Biochemist: What surface does this nanobody cover on its target, holo-ACP synthase from an unclassified Spiroplasma?

Target: MNITNSKKMAVGVDIVENKRVKLRDRFIKRILSNNELNIFLMLLTKKRKIEFLAGRWACKEAIYKVVSKNFEFANIDIGYDENGTPIVQTKGLEAISVSISHEKKYTIAIAIL

Starting nanobody: EVQLQASGGGFVQPGGSLRLSCAASGATFSYETFGWFRQAPGKEREFVSAIDSGDEETHYYADSVKGRFTISRDNSKNTVYLQMNSLRAEDTATYYCAWLRYFSSPNPILYWGQGTQVTVSS

Structure prediction before any mutation:
């Protein structure tokens, strides 16, 4: 059955090698929103900091691939729903669905609109 | 639902001490980090201190408070404390407690408490 009003989904995917993640203030502030920076500051180990930053970096690269507008990554705010699933909280982008997965060396994210 | 209640603020002279408390209620807490932030009028909220809930407690202090502030916790009461000694005028701020919860995967969620005012003036 063809649904004539079916929306074609846009999909973005991105992979980040964790060793590319820089723990320098300029890089961190380029990627993270203010809310995400508060989370980052509460992560007490280098491993947790790298995983979080890699996740947000990959996720925002994936989002960039599904939207037709330029944006700064620091203006995208990614939070969590009641089940702990990442969600886009930025006004006007709430319809984007995201998922983030971590391995030892790599972090991957997907965005669907 | 998680609720965080910060208390213990007040007025104090420079060199004085205060002890802040933050009681957490809601779901069972495991593998979480508690912390304190502060925000002075016209400034961005800044990190003060955090303490891990793990078997080997880890704690961290911002450089501006090292040696003067001590974070601690009482797991039986789900309460975190901030002992603030040798207070200075620049410590004047609204102090917020925060709770960072980890789910079964690395999806940290940050919860905020209501603030408590600390005023240090001569």
């Amino acid at each position: 059955m063809n649904i004539t009003n079916s929306k074609k989904m846009a999909v973005g995917v991105d992979i980040v090698e964790n060793k590319r993640v820089k723990l320098r203030d300029r890089f961190i502030k380029r990627i993270l929103s203010n809310n995400e920076l508060n989370i980052f500051l509460m992560l007490l180990t280098k491993k947790r900091k790298i995983e979080f930053l890699a996740g947000r970096w990959a996720c925002k690269e994936a989002i960039y691939k599904v939207v037709s507008k330029n944006f700064e990554f620091a203006n995208i705010d990614i939070g969590y729903d009641e089940n702990g699933t990442p969600i886009v909280q930025t006004k006007g982008l709430e319809a984007i669905s995201v998922s983030i997965s971590h391995e030892k060396k790599y972090t991957i994210a997907i965005a669907i609109l | 639902e998680v609720q965080l209640q910060a208390s213990g603020g007040g007025f104090v002279q420079p060199g004085g001490s205060l002890r802040l408390s933050c009681a957490a209620s809601g779901a069972t807490f495991s593998y979480e980090t508690f912390g304190w932030f502060r925000q002075a009028p016209g400034k961005e909220r800044e990190f003060v201190s955090a303490i891990d809930s793990g078997d080997e407690e880890t704690h961290y202090y911002a450089d501006s408070v090292k040696g003067r502030f001590t974070i601690s916790r009482d797991n039986s009461k789900n309460t975190v404390y901030l002992q603030m000694n040798s207070l200075r005028a620049e410590d004047t701020a609204t102090y917020y407690c925060a709770w960072l919860r980890y789910f079964s995967s690395p999806n940290p969620i940050l919860y905020w408490g209501q603030g408590t005012q600390v005023t240090v003036s001569s």

Structural biologist: A largely hydrophobic patch of helix and loop around the target's Ile39, Met42, Leu43 and Leu44, extending to Phe52 and Tyr80. The nanobody covers it with CDR3, helped by the other CDRs and framework aromatics. Numbering is sequential along each chain. Every structure and outcome here is predicted by computer, with nothing measured in a lab.

Biochemist: What happens in CDR3 with leucine 100 to tyrosine, tyrosine 102 to leucine and proline 108 to valine?

Structural biologist: That mutant is expected to be a weaker binder. The original residues all touch the target's Leu43, and Pro108 also nestles against its Ile39, Phe52 and Tyr80. The mutant cannot be placed reliably, so its contacts are unknown.

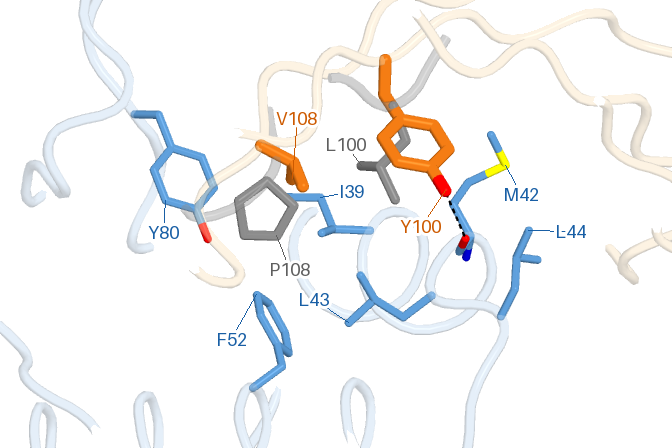
Proline 108 to valine and leucine 100 to tyrosine near target Leu43 and Phe52, with old side chains gray, new ones orange and target residues blue. Dashes in these pictures mark polar contacts in a single prediction; the discussion ignores those that don't recur across predictions.

Biochemist: And glycine 35 to alanine in CDR1, with leucine 100 to tyrosine and tyrosine 102 to valine?

Structural biologist: We expect a much weaker binder, again with an uncertain pose. Gly35 grazes the target's Met42 and Leu100 rests on it, so added bulk may crowd that methionine.

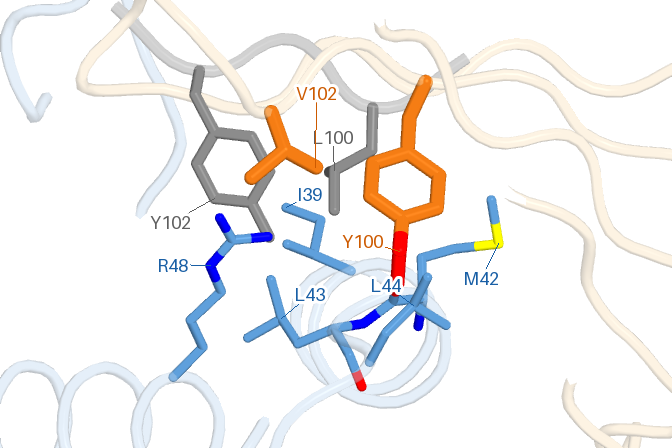
Leucine 100 to tyrosine and tyrosine 102 to valine beside target Met42, Leu43 and Arg48.

Biochemist: Leucine 100 to phenylalanine, with tyrosine 102 to asparagine?

Structural biologist: Also expected to bind much more weakly, with no dependable pose. A rigid ring may fit poorly where Leu100 sits, but Tyr102, which lies against the target's Leu43 and Arg48, changes each time too.

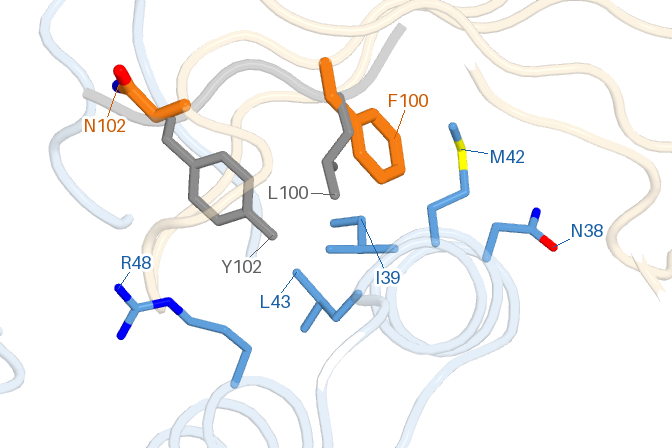
Leucine 100 to phenylalanine and tyrosine 102 to asparagine near target Met42, Leu43 and Arg48.

Biochemist: Alanine 98 to isoleucine alone, at the base of CDR3?

Structural biologist: A weaker binder is expected. Ala98 just brushes the target's Met42. Isoleucine branches next to the backbone and may be awkward there, though the pose is too uncertain to tell.

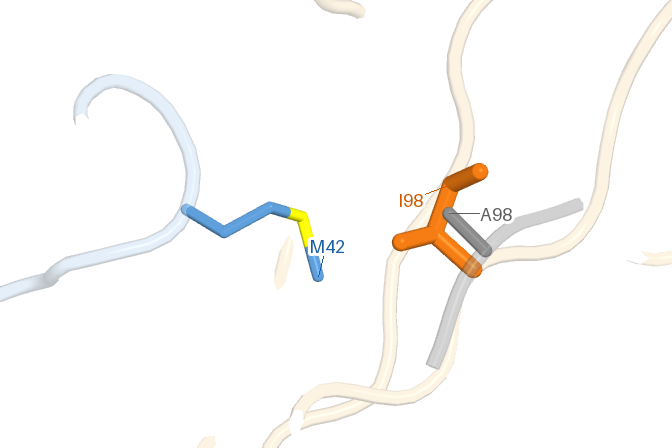
Alanine 98 to isoleucine beside target Met42.

Biochemist: What about threonine 58 to serine in CDR2, phenylalanine 103 to valine and proline 108 to serine?

Structural biologist: The expectation is a weaker binder, without a settled pose. Thr58 skims the target's Leu44 and Phe103 leans on its Gly84. I suspect position 108, where a small polar serine would fill the hydrophobic site poorly.

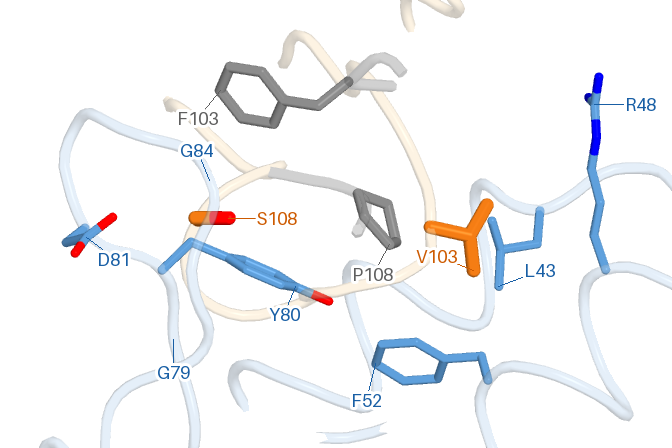
Phenylalanine 103 to valine and proline 108 to serine near target Phe52, Tyr80 and Gly84, with the mutant laid onto the earlier pose.

Biochemist: Alanine 98 to glycine, tyrosine 102 to leucine and leucine 110 to valine?

Structural biologist: This should be a much weaker binder, by prediction. Leu110 covers the target's Asn38, Ile39 and Met42, which valine may struggle to reach. With no reliable pose and other mutations present, that remains a guess.

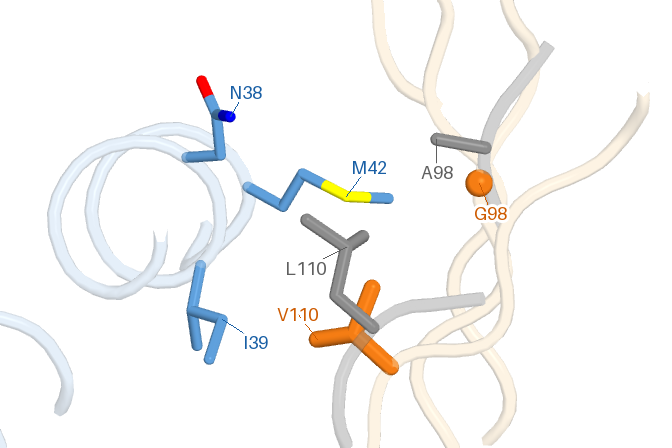
Leucine 110 to valine and alanine 98 to glycine near target Asn38, Ile39 and Met42.

Biochemist: Phenylalanine 103 to serine by itself?

Structural biologist: It is expected to be a stronger binder and becomes the running best. Ser103 makes no lasting contact, but the backbone of binder Pro108 gains a hydrogen bond to target Tyr80, while binder Asn107 loses one to the backbone of target Gly84. Removing the ring perhaps lets the loop resettle.

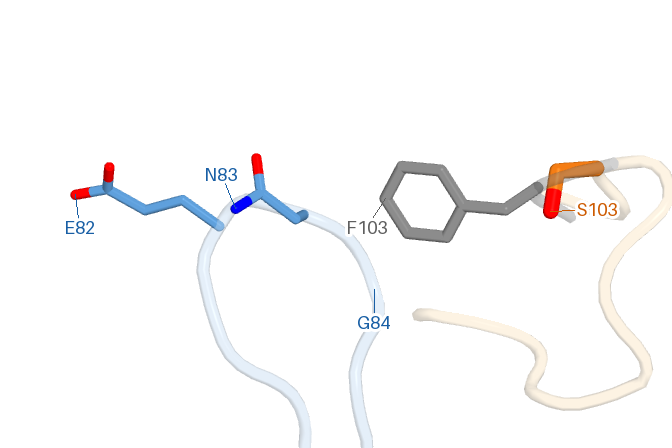
Phenylalanine 103 to serine near target Glu82, Asn83 and Gly84.

Biochemist: On that background, tyrosine 102 to arginine and asparagine 107 to alanine?

Structural biologist: A stronger binder is expected, and both mutations join the running best. Arg102 gives up the tyrosine's contacts, while Ala107 stays on target Tyr80 and adds Gly84. Binder Leu100 now reaches target Ile39, but the new backbone hydrogen bond goes, as does binder Pro106's contact with target His102. These trades don't clearly explain the gain.

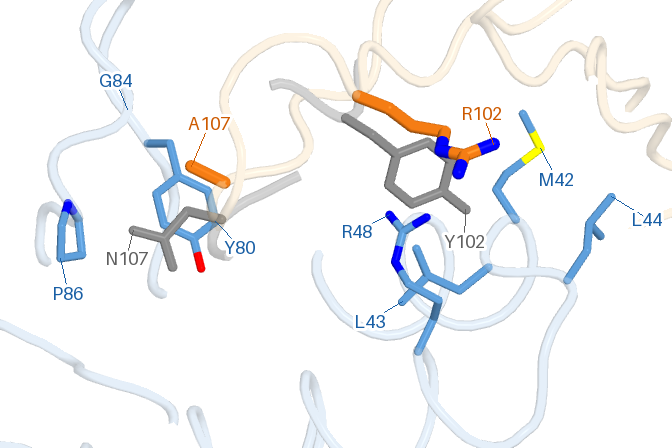
Asparagine 107 to alanine and tyrosine 102 to arginine near target Arg48, Tyr80 and Gly84.

Biochemist: Alanine 50 to arginine in CDR2, proline 106 to alanine and leucine 110 to phenylalanine?

Structural biologist: That is expected to be a much weaker binder, even though Arg50 hydrogen-bonds to the backbone of target Leu41. Ala106 touches nothing steadily. Phe110 and binder Trp112 both lose the target's Asn38, and binder Leu100 loses Ile39, suggesting that extra bulk disturbs the fit along this helix.

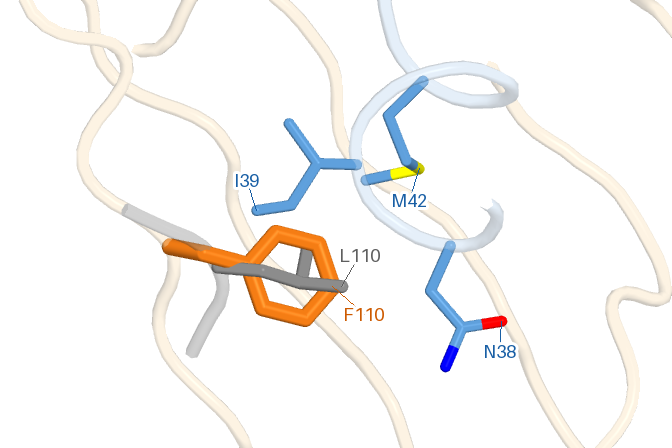
Leucine 110 to phenylalanine against target Asn38, Ile39 and Met42.

Biochemist: Alanine 50 to serine, leucine 100 to glutamine and proline 106 to threonine?

Structural biologist: Again we expect a much weaker binder, with no trustworthy pose. Ala50 and Pro106 hardly touch the target, whereas Leu100 lies among its Ile39, Met42 and Leu43. Burying a polar amide there is the likeliest cost.

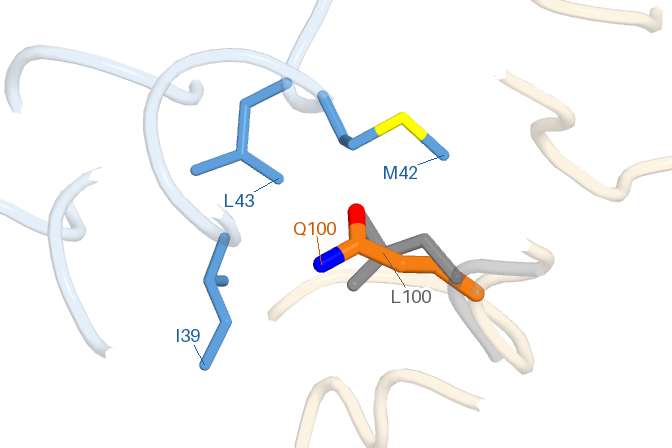
Leucine 100 to glutamine near target Ile39, Met42 and Leu43, with the mutant laid onto the earlier pose.

Biochemist: Alanine 50 to glycine, with arginine 101 to isoleucine?

Structural biologist: Predicted binding is about unchanged, so the running best stays. Binder Phe47 gains the target's Met42 and Leu44, perhaps using the space glycine leaves. Ile101 drops what is only a glancing contact with target Glu82.

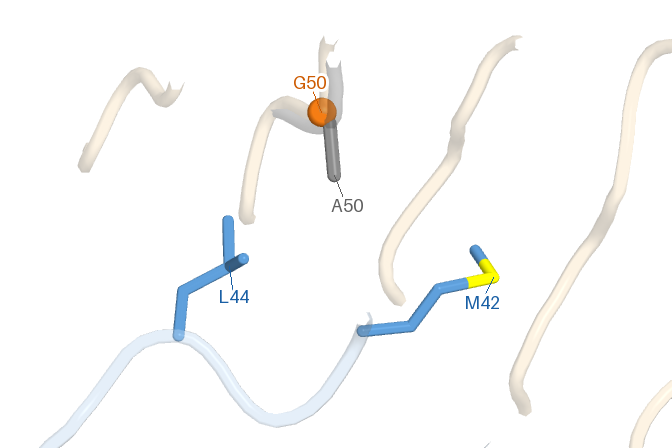
Alanine 50 to glycine near target Met42 and Leu44.

Biochemist: Threonine 33 to valine in CDR1, with arginine 101 to asparagine?

Structural biologist: This pair is expected to give a weaker binder. Val33 keeps target Leu44 and adds Met42, but binder Leu100 slips off target Ile39, and Asn101 finds no partner. Neither mutation can be singled out.

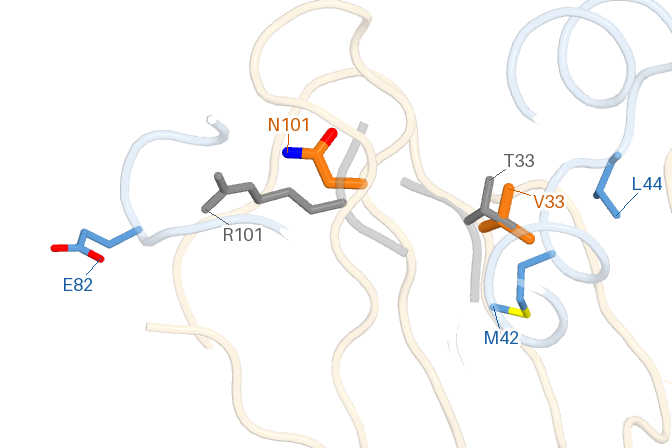
Threonine 33 to valine and arginine 101 to asparagine near target Met42, Leu44 and Glu82.

Biochemist: Glycine 35 to threonine and leucine 110 to asparagine?

Structural biologist: A much weaker binder is expected, and its position is unresolved. Threonine may crowd the target's Met42, while asparagine would put a polar group where leucine covers Ile39 and Met42.

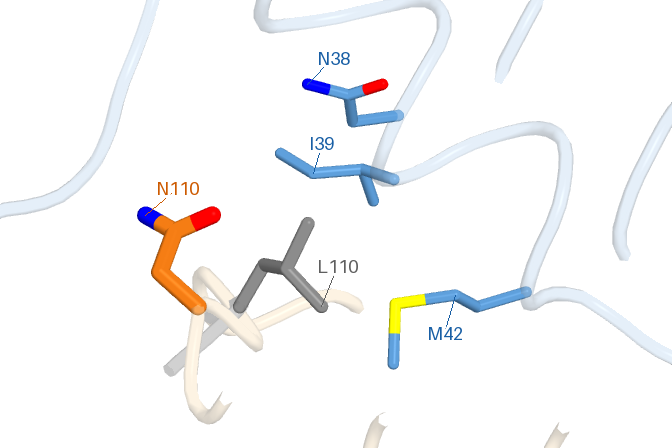
Leucine 110 to asparagine near target Asn38, Ile39 and Met42.

Biochemist: Serine 103 to leucine, proline 106 to serine and proline 108 to tyrosine?

Structural biologist: This mutant is expected to be a much stronger binder, and becomes the running best. Ser106 settles against the target's Glu51, Phe52 and His102, hydrogen-bonding to His102 and, through backbone, to Arg56. Tyr108 keeps target Ile39 and trades Tyr80 for Leu43 and Phe52. Binder Ser105 also reaches target His102, while Leu103 only grazes the surface. Losing the prolines plausibly frees the loop to fit, though the credit belongs to the set.

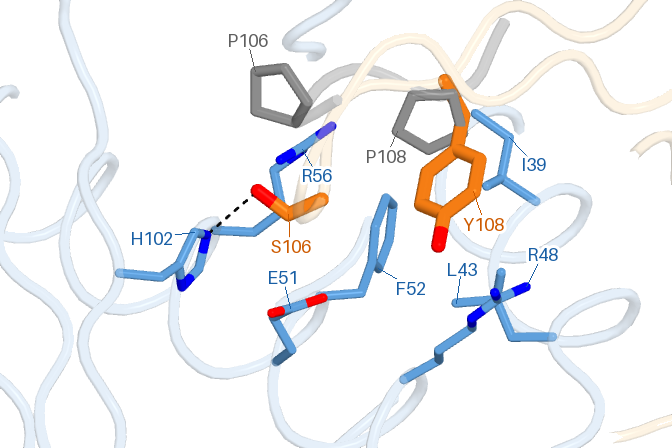
Proline 106 to serine and proline 108 to tyrosine near target Phe52, Arg56 and His102, with the old binder laid onto the new pose.

Biochemist: From there, leucine 100 to valine, arginine 101 to lysine and tyrosine 111 to glycine?

Structural biologist: We expect a much weaker binder. In the running best, Arg101 now forms a salt bridge with target Glu82, and Tyr111 hydrogen-bonds to it. Both links disappear. The shorter Val100 also loses target Ile39, and binder Leu110 lifts off target Asn38 and Met42.

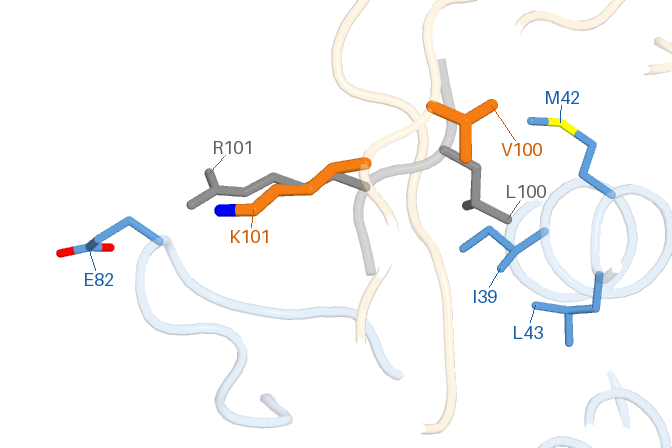
Leucine 100 to valine and arginine 101 to lysine near target Ile39, Met42 and Glu82.

Biochemist: Glutamate 56 to threonine in CDR2?

Structural biologist: It is expected to be an equally good binder, which fits, since neither side chain steadily touches the target. The running best stays.

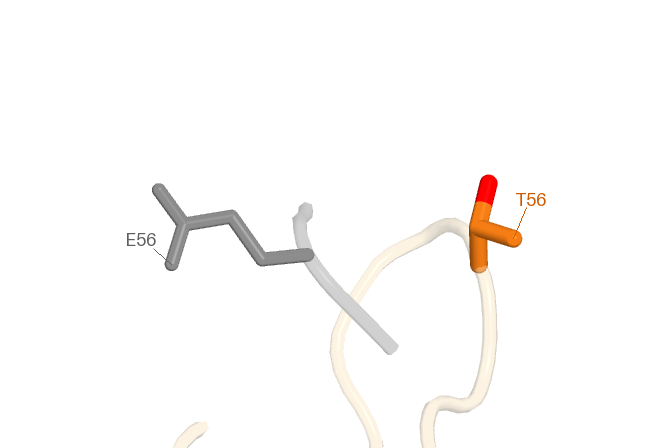
Glutamate 56 to threonine, with the old binder laid onto the new pose and no target residue close enough to draw.

Biochemist: Alanine 98 to leucine and serine 105 to glutamate?

Structural biologist: Predicted binding is about the same, and neither is kept. Leu98 only brushes target Met42, so the earlier isoleucine's trouble may be shape more than size. Glu105 stays on target His102 and Glu51 but loses serine's hydrogen bond to Glu51.

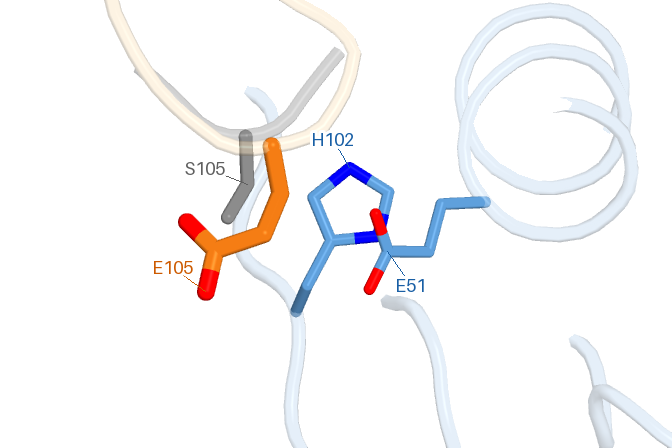
Serine 105 to glutamate beside target Glu51 and His102.

Biochemist: Tyrosine 111 to proline?

Structural biologist: That mutation alone is expected to make a much weaker binder. The hydrogen bond to target Glu82 goes, along with binder Arg101's salt bridge, and binder Ser105 leaves target His102. New contacts elsewhere don't compensate. Proline probably distorts the loop besides removing the hydroxyl.

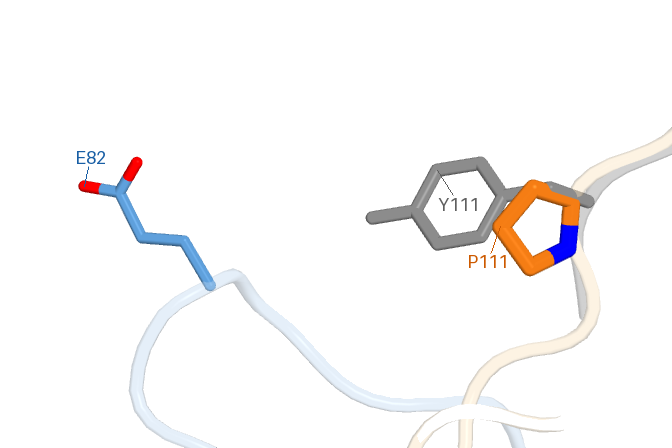
Tyrosine 111 to proline near target Glu82.

Biochemist: So which design is best overall?

Structural biologist: The one with Arg102, Leu103, Ser106, Ala107 and Tyr108. It is expected to be a much stronger binder than the start, with a confidently modelled interface.

Final nanobody: EVQLQASGGGFVQPGGSLRLSCAASGATFSYETFGWFRQAPGKEREFVSAIDSGDEETHYYADSVKGRFTISRDNSKNTVYLQMNSLRAEDTATYYCAWLRRLSSSAYILYWGQGTQVTVSS

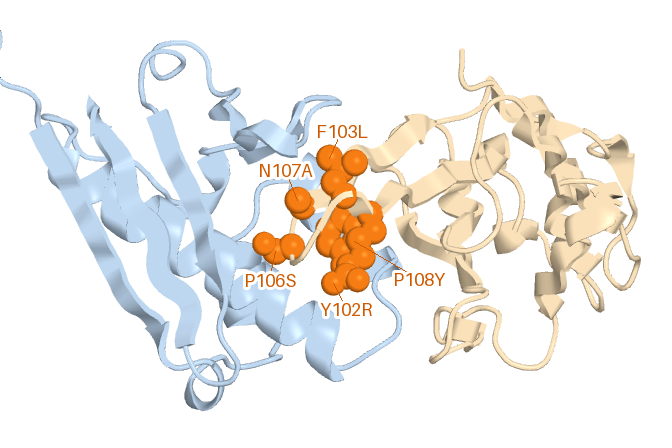
The whole final complex, with the target pale blue, the binder pale orange and side chains differing from the start as orange spheres.

Biochemist: What does this target want from a binder?

Structural biologist: The predictions favor hydrophobic cover for its Ile39 and Met42, from binder Leu100 and Leu110, with framework Phe37, Phe47 and Trp112 along the same helix. At the CDR3 tip they favor an aromatic at 108 against target Leu43 and Phe52, a small residue at 107, and a small hydrogen-bonding one at 106 beside target Arg56 and His102. Target Glu82 is best met by binder Arg101 and Tyr111.

They argue against proline at binder position 111, isoleucine at 98 and, in the starting loop, phenylalanine at 103. Enlarging Gly35 or replacing either Leu100 or Leu110 also looks unfavorable, though those changes always come with other mutations.